# Fitting a helical minibinder to a Novosphingobium ferredoxin

A phenylalanine sits on a strand at one side of this binding site, with a second phenylalanine and an arginine on the surrounding loops. They belong to the target, the ferredoxin subunit of a non-heme iron oxygenase from an unclassified Novosphingobium. Every structure and every effect on binding described here is a computed prediction, with no measurement behind it.

Target sequence: MKGWQRIAETSAVSDGRPFSGTIGGIKIGVFEVNGEYFAIDNVCTHAFALLTNGFQEGCLVECPLHAGFFDVKTGKAQGGIVDKDVRVYPVKVEGGWIFVDVARQA

Starting binder, 75 residues: DPEIAALRARRRQLVRETIEELLPQFERRVAEAGGPSEEAYARLEAEHYDTLDARLAAIQEENDRKVDEVEARNQ

Folding the sequences together gives this model.
Amino acid sequence: MKGWQRIAETSAVSDGRPFSGTIGGIKIGVFEVNGEYFAIDNVCTHAFALLTNGFQEGCLVECPLHAGFFDVKTGKAQGGIVDKDVRVYPVKVEGGWIFVDVARQA
Amino acid sequence: DPEIAALRARRRQLVRETIEELLPQFERRVAEAGGPSEEAYARLEAEHYDTLDARLAAIQEENDRKVDEVEARNQ
Repeated sequence: MKGWQRIAETSAVSDGRPFSGTIGGIKIGVFEVNGEYFAIDNVCTHAFALLTNGFQEGCLVECPLHAGFFDVKTGKAQGGIVDKDVRVYPVKVEGGWIFVDVARQA
Repeated sequence: DPEIAALRARRRQLVRETIEELLPQFERRVAEAGGPSEEAYARLEAEHYDTLDARLAAIQEENDRKVDEVEARNQ
């Protein structure tokens, strides 16, 4: 309730079709993996590019500008360059809607 | 399916080309502003991301339509 912000319908997010949103000035990417939803910082840590514009395969998303990979479930950078992880935010689903709490880290 | 694989490869190429077009434009605008205020920089940055989202969403929608058509034919 407090801190939870509605961002997208579940129908707007599927494997390979993530959702790009903004909450309180924070660019958020919402990804679906095996029926579960995950919210991460959408700005790639290497460049001014958005991860939702990239290429998702399961729990991995490739930055569209550089060969940097992130695990959308944990936010951990997976690529060959030593990279900064992205934040992961708590998610809940109620009534067919996805909510994200940007005041906390998941 | 080789048609779907080709469509995914085409999207990857279009996405890369679009970012390569837009990122230098953003960088140039920041440089031309000559050390913009924090608020002015935030507006330029937000504009860059909004443009990316709009352009790349259109590419994704067209690509998805074509993928859906191939899948429908294969059924």

The binder met the target with two helices. The first gathered Arg11, Arg12 and Val15 around the target's Phe55, while the second ran from the target's Phe48 to its Arg17. Each round mutated the incumbent, the best design so far, and was judged against it.

## Round 1: D53K

The binder's Asp53, on the second helix, hydrogen-bonded to the target's Ser20. Reversing its charge with lysine was predicted to be severely damaging. No reliable pose emerged, so any explanation is tentative, but a long cation may be unwelcome so near the target's Lys27.

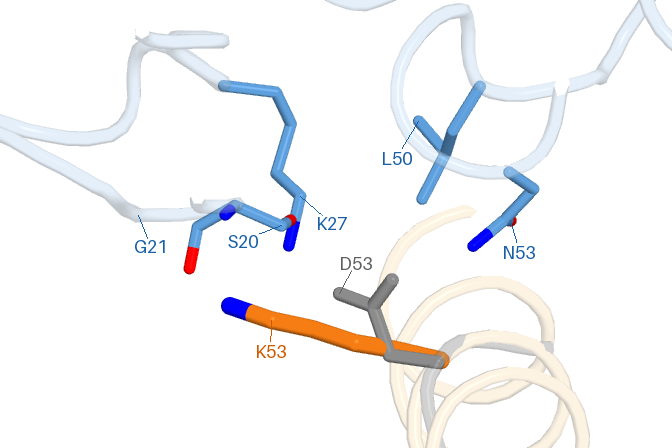
D53K overlaid on the earlier pose near the target's Ser20, Lys27 and Leu50, with the old side chain gray, the new one orange and target residues blue. Only one of the repeated predictions is pictured each time, with dashes for its possible hydrogen bonds; some don't hold up in repeat predictions, and the text doesn't count them.

## Round 2: Q60K

Further along that helix, Gln60 only grazed the target's Gly16 and Arg17. Lysine was predicted to be highly beneficial, and this design became the incumbent.

Lys60 hydrogen-bonded to the backbone of the target's Gly16, probably because its long, flexible side chain could bring a donor to the carbonyl. The binder's Tyr49 and Leu56 also gained packing on the target's Leu65 and Pro64, while its Leu23 and Phe26 left the target's Phe48. The benefit may therefore have reached beyond one bond.

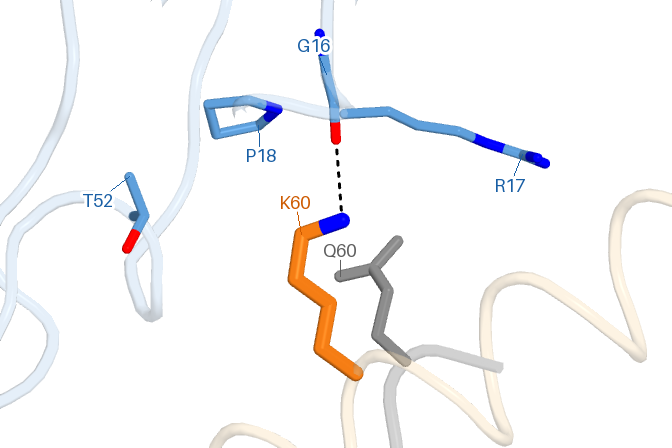
Q60K beside the target's Gly16, Arg17, Pro18 and Thr52.

## Round 3: A57H

The binder's Ala57, in marginal contact with the target's Asn53, became histidine. The change was computed to be strongly unfavorable. His57 made no better contact, and the packing just gained on the target's Pro64 and Leu65 disappeared. The larger ring may have kept the helix from seating closely.

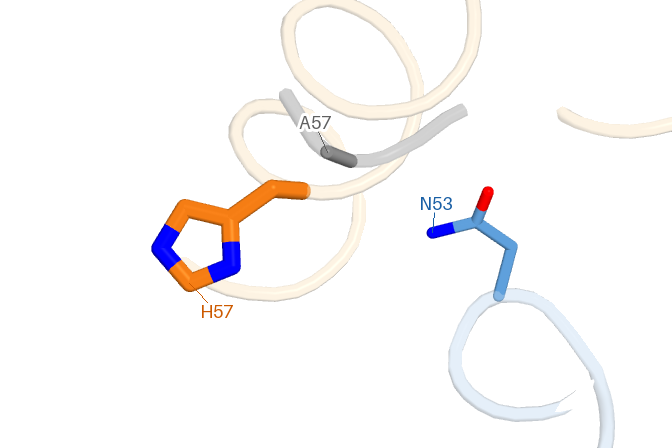
A57H next to the target's Asn53.

## Round 4: V67Y

Val67, late in the binder's second helix, lay just within reach of the target's Arg17. Tyrosine here was predicted to be very deleterious. An aromatic ring can stack against arginine, but this one scarcely met it, and the binder's Lys60 lost its bond to the target's Gly16. The local contacts do not explain so large a penalty.

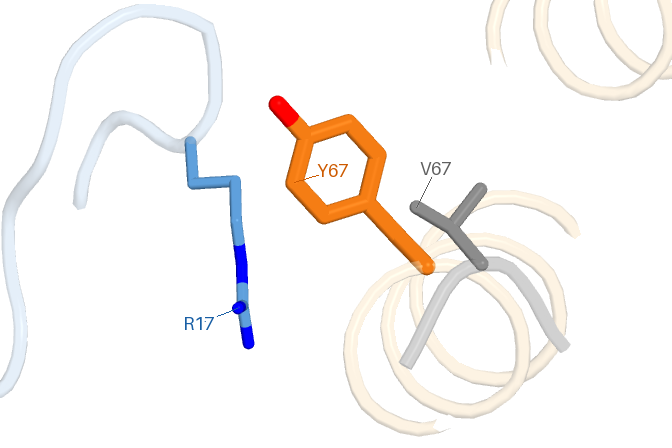
V67Y alongside the target's Arg17.

## Round 5: E45D

In the binder's second helix, Glu45 rested against the target's Phe48. Shortening it to aspartate was predicted to do heavy damage. Asp45 no longer packed on the ring and only brushed the target's Lys27, and the binder's Lys60 again let go of the target's Gly16. Since the charge was unchanged, lost reach or aspartate's weaker helix propensity may have been responsible.

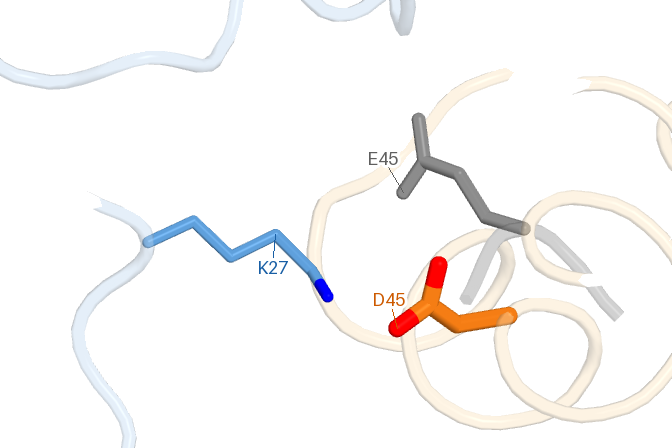
E45D near the target's Lys27, with the old binder superposed on the new pose.

## Round 6: D64N

The binder's Asp64 held the target's Arg17 through packing, a backbone hydrogen bond and a salt bridge. Its uncharged counterpart, asparagine, was computed to be very unfavorable.

Asn64 kept the first two interactions but could not form the salt bridge. The pose shifted, and the binder's Val15 came off the target's Phe55. A small side chain here probably needed the charge to hold the arginine well.

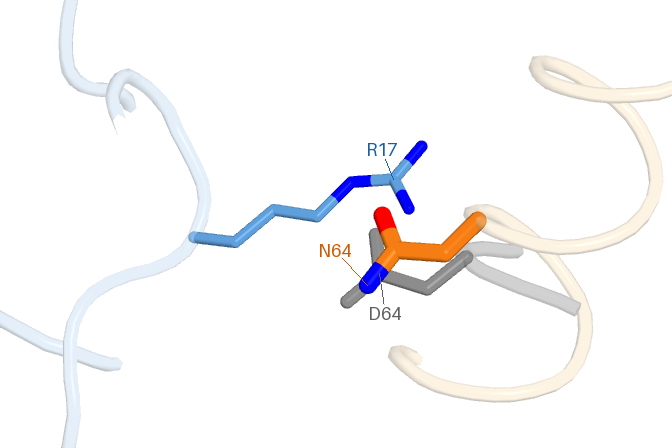
D64N against the target's Arg17.

## Round 7: R12K, I19M and D64E

On the binder's first helix, Arg12 packed on the target's Phe55 and paired with its Glu62, and Ile19 lay on its Leu65. Both were changed conservatively, as was Asp64, the partner of the target's Arg17. Together the mutations were predicted to be highly deleterious.

Lys12 and Met19 kept their predecessors' contacts, whereas Glu64 retained only packing, and the pose moved. The missing salt bridge echoed round 6, though no single mutation can be blamed.

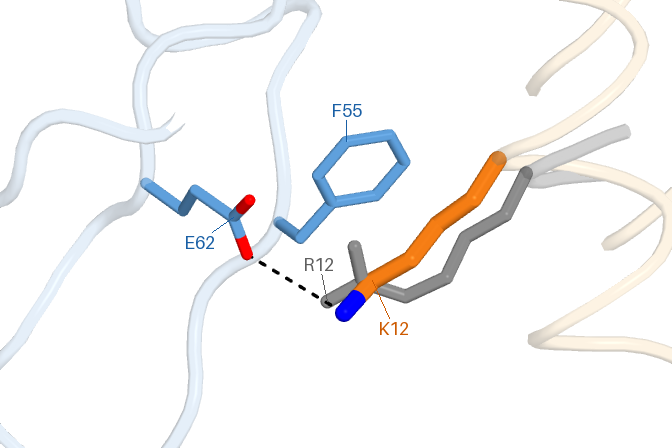
R12K with the target's Phe55 and Glu62.

## Round 8: V15I

The binder's Val15, which packed on the target's Phe55, gained one carbon as isoleucine. This was predicted to be neutral, and valine stayed. Ile15 also reached the target's Pro64, while the binder's Tyr49 slipped off the target's Leu65. The patch apparently accepted either branched hydrophobic residue.

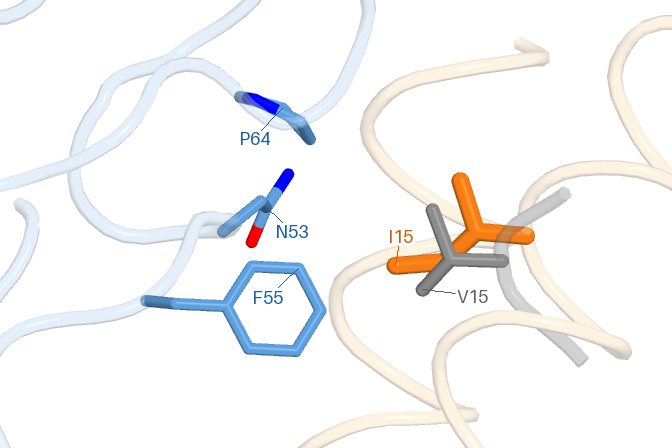
V15I among the target's Asn53, Phe55 and Pro64.

## Round 9: D53N

By now the binder's Asp53 packed on the target's Leu50 and shared a backbone hydrogen bond with the target's Asn53. Asparagine was predicted to be advantageous and was carried forward.

The new residue kept both contacts and added hydrogen bonds to the backbone of the target's Phe48 and Leu50, while the binder's Tyr49 gained the target's Ala47. An amide can donate as well as accept hydrogen bonds, which probably suited this stretch of loop backbone.

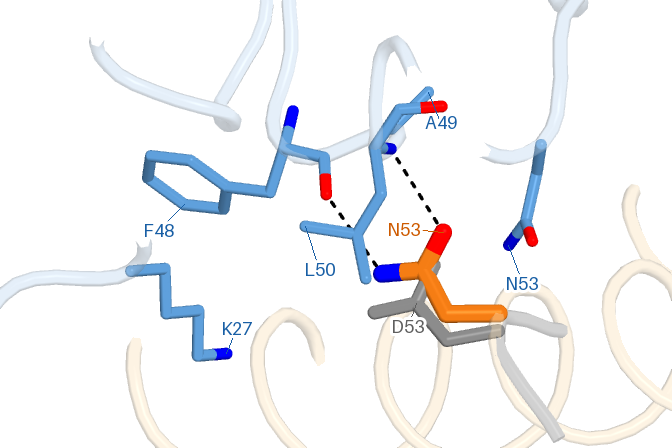
D53N beside the target's Phe48, Ala49, Leu50 and Asn53.

## Round 10: R12K, K60P and D68E

Three charged binder residues changed together: Arg12, on the target's Phe55 and Glu62; Lys60, bonded to the target's Gly16 and close to its like-charged Arg17; and Asp68, salt-bridged to that arginine. The prediction was severely damaging, with no dependable pose. Proline is the natural suspect, since it disrupts helices and has no donor to offer, but its effect was not isolated.

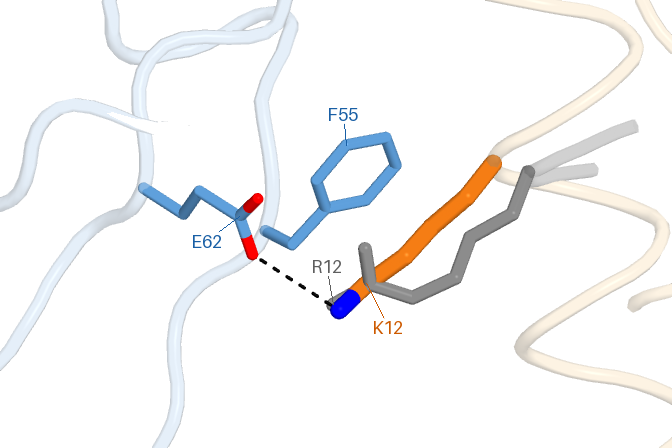
R12K near the target's Phe55 and Glu62.

## Round 11: Y49F, L56Y and A57V

These mutations fell along the middle of the binder's second helix. Tyr49 had packed on the target's Ala47, Phe48 and Leu65, Leu56 had covered its Asn53 and Pro64, and Ala57 had grazed the same asparagine. The combination was computed to be strongly unfavorable.

Phe49 lay on the target's Phe48, Ala49 and Leu50, while Tyr56 and Val57 kept the old partners. The binder's Lys60 lost the target's Gly16. Added bulk may have unsettled the helix, although the three contributions cannot be separated.

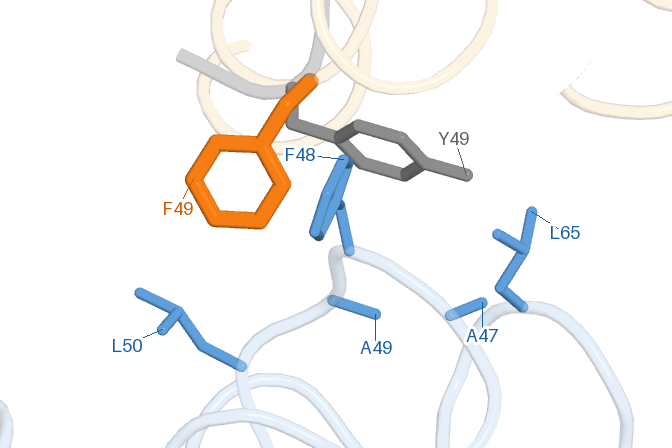
Y49F with the target's Ala47, Phe48, Ala49, Leu50 and Leu65.

## Round 12: R11V, V15K and L56E

The binder's Arg11 bonded to the backbone of the target's Asn53 and Gly54 and packed on its Phe55. The binder's Val15 and Leu56 both touched the target's Pro64, reaching Phe55 and Asn53 respectively. Replacing all three was predicted to be extremely deleterious, and the complex could not be modelled with confidence. Removing arginine's donors while putting two charges against a largely nonpolar patch is a plausible joint cause.

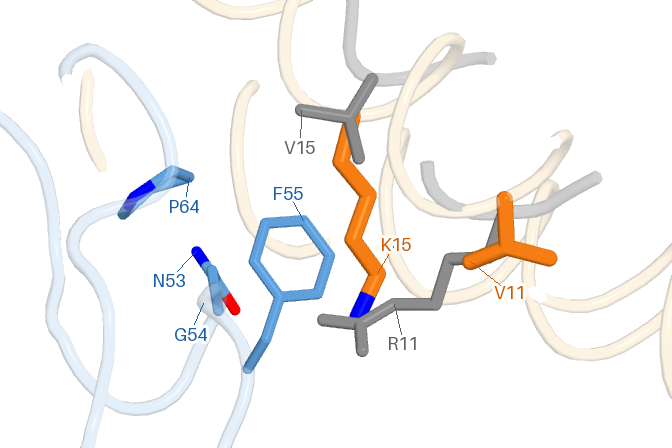
V15K and R11V around the target's Asn53, Gly54, Phe55 and Pro64.

## Round 13: I19S, P24A and D64W

In the binder, Ile19 packed on the target's Leu65, Pro24 had no stable target contact, and Asp64 was salt-bridged to the target's Arg17. This trio of mutations was predicted to be beneficial, and all three entered the incumbent.

Trp64 packed on the arginine and made a backbone hydrogen bond with it. Ser19 all but left the target's Leu65, which the binder's Leu52 now covered, and the binder's Lys60 switched from the target's Gly16 to its Thr52 backbone and Asn53 side chain. A broad indole may have replaced the salt bridge with a cation–π interaction, and Ala24, still away from the target, may have steadied the first helix. Neither effect was tested alone.

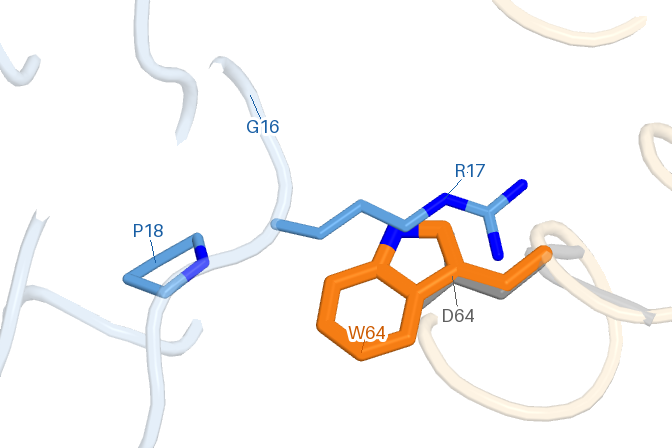
D64W by the target's Gly16, Arg17 and Pro18.

## Round 14: N53D

The binder's Asn53, bonded to the backbone of the target's Phe48 and Leu50, was returned to aspartate. In this background the reversal was predicted to be tolerated, with no real gain, so asparagine remained.

The pose shifted, and Asp53 found the target's Ser20 and a salt bridge with its Lys27, while the binder's Arg11 lost its contacts. The two short polar residues seemed to support alternative arrangements, making asparagine's earlier advantage dependent on context.

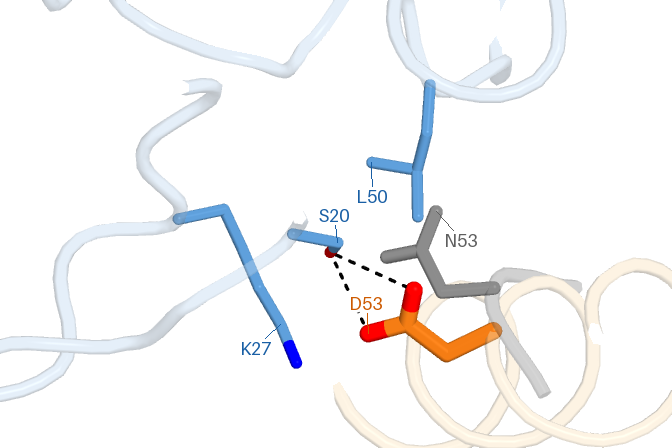
N53D near the target's Ser20, Lys27 and Leu50, with the old binder superposed on the new pose.

## Round 15: V67I

The binder's Val67, still on the fringe of the target's Arg17, became isoleucine. The effect was computed to be neutral, and the incumbent stood. Ile67 made no lasting target contact, and the binder's Lys60 and Trp64 traded some contacts for others. This peripheral position seemed to accept a close relative of valine, though it had not accepted tyrosine.

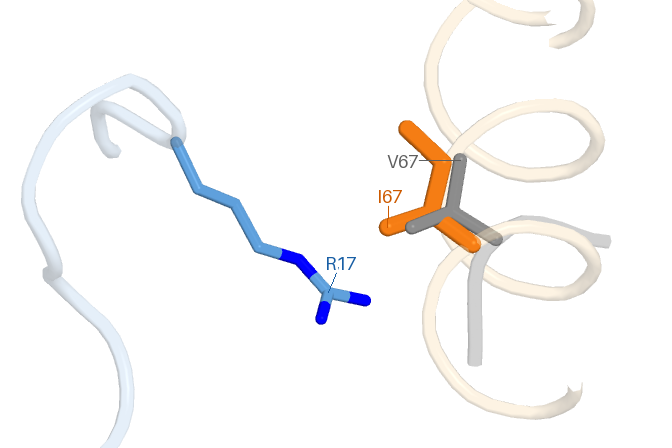
V67I near the target's Arg17.

## Round 16: N53L

Leucine, similar in size, replaced the binder's Asn53, which bonded to the backbone of the target's Phe48 and Leu50. It was predicted to be very damaging. Leu53 packed on the target's Phe48, Ala49 and Leu50 but made no hydrogen bonds. Covering polar backbone without satisfying it was probably costly, consistent with the better showing of both asparagine and aspartate.

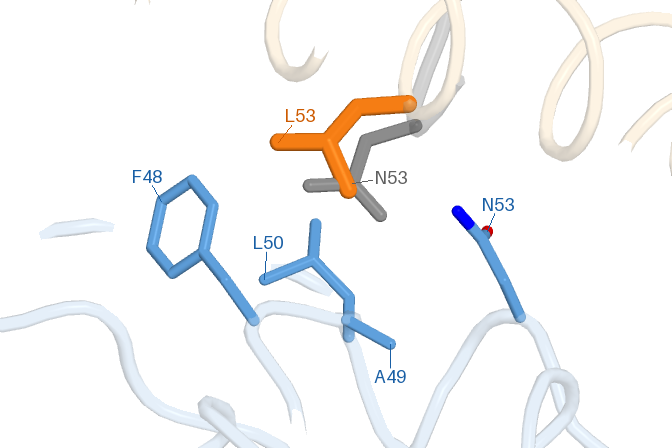
N53L against the target's Phe48, Ala49, Leu50 and Asn53.

## Round 17: K60S

The binder's Lys60, hydrogen-bonded to the target's Thr52 backbone and Asn53, was cut back to serine. That was computed to be unfavorable. Ser60 lost both bonds and hardly touched the asparagine, suggesting that a donor here needed length to be useful.

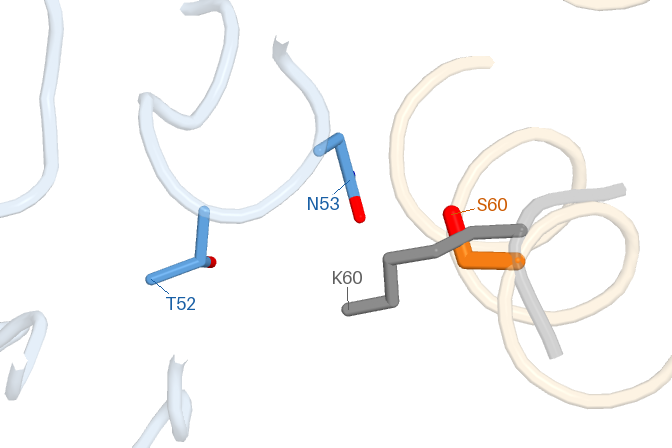
K60S beside the target's Thr52 and Asn53.

## Round 18: S19D, N63S and W64N

The binder's Ser19 skimmed the target's Leu65, its Asn63 had no regular partner, and its Trp64 lay on the target's Arg17. Mutating them together was predicted to be deleterious.

Asp19 packed on the leucine, Ser63 stayed clear, and Asn64 kept the same kinds of contact as tryptophan. As in round 6, asparagine offered the arginine neither a charge nor a ring, but placing an acid against leucine could also have contributed.

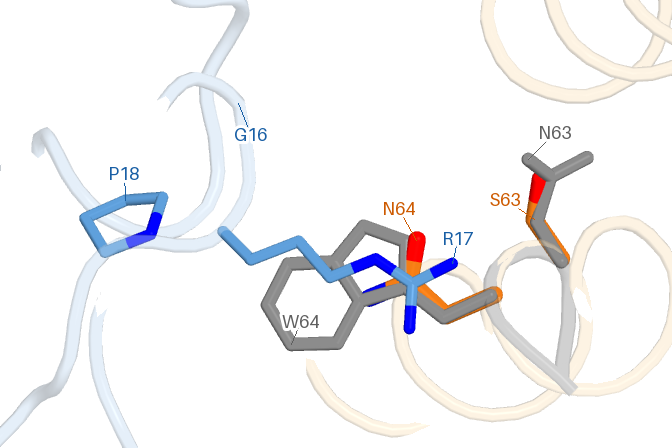
W64N and N63S near the target's Gly16, Arg17 and Pro18.

## Round 19: R11G, E45I and K60I

The binder's Arg11 and Lys60 supplied hydrogen bonds along the target's stretch from Thr52 to Gly54, while its Glu45 by now only grazed the target's Phe48. The three substitutions were predicted to be strongly damaging.

Gly11 scarcely reached the target's Phe55. Ile45 packed on the target's Phe48, and Ile60 on its Asn53 and Phe55. The new packing apparently could not make up for the lost hydrogen bonds, though the cost cannot be assigned to one position.

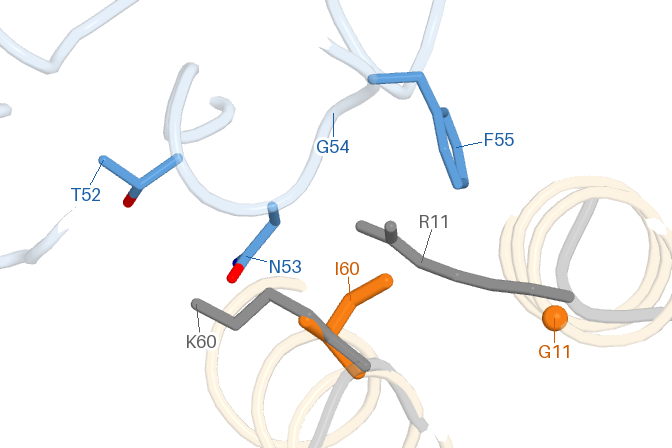
K60I and R11G with the target's Thr52, Asn53, Gly54 and Phe55.

## The best design

The incumbent from round 13 was the best overall, carrying I19S, P24A, D53N, Q60K and D64W. It was predicted to be far more favorable than the starting binder, and its interface was modelled with confidence.

Final binder: DPEIAALRARRRQLVRETSEELLAQFERRVAEAGGPSEEAYARLEAEHYDTLNARLAAIKEENWRKVDEVEARNQ

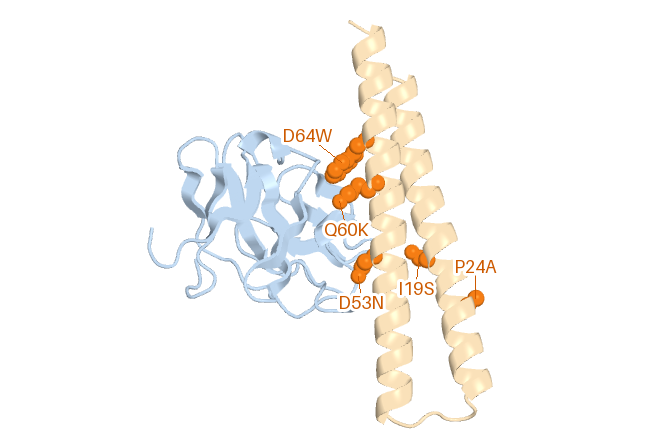
The final complex, with the target pale blue, the binder pale orange and the side chains that differ from the start as orange spheres.

## What this target wants from a binder

The predictions favored hydrogen bonds to the target's backbone from Phe48 to Gly54. The clearest evidence was for a long donor, lysine, at binder position 60, and a short polar residue at binder position 53, either asparagine or, depending on context, aspartate. The binder's Arg11 bonded to the same stretch, although it was never mutated alone.

Nonpolar packing flanked these bonds in the model. The binder's Val15, for which isoleucine could substitute, and its Leu56 covered the target's Phe55 and Pro64. The binder's Tyr49 lay on the target's Ala47 and Phe48, and its Leu52 on the target's Leu65. At the edges, the binder's Arg12 paired with the target's Glu62, and the target's Arg17 was met by the binder's Asp68 and, at position 64, an aspartate or the tryptophan of the best design.

The predictions disfavored lysine or leucine at binder position 53, serine at 60, asparagine at 64, aspartate at 45 and large rings at 57 or 67. Combinations that put proline into the second helix or charges on the nonpolar patch also fared badly.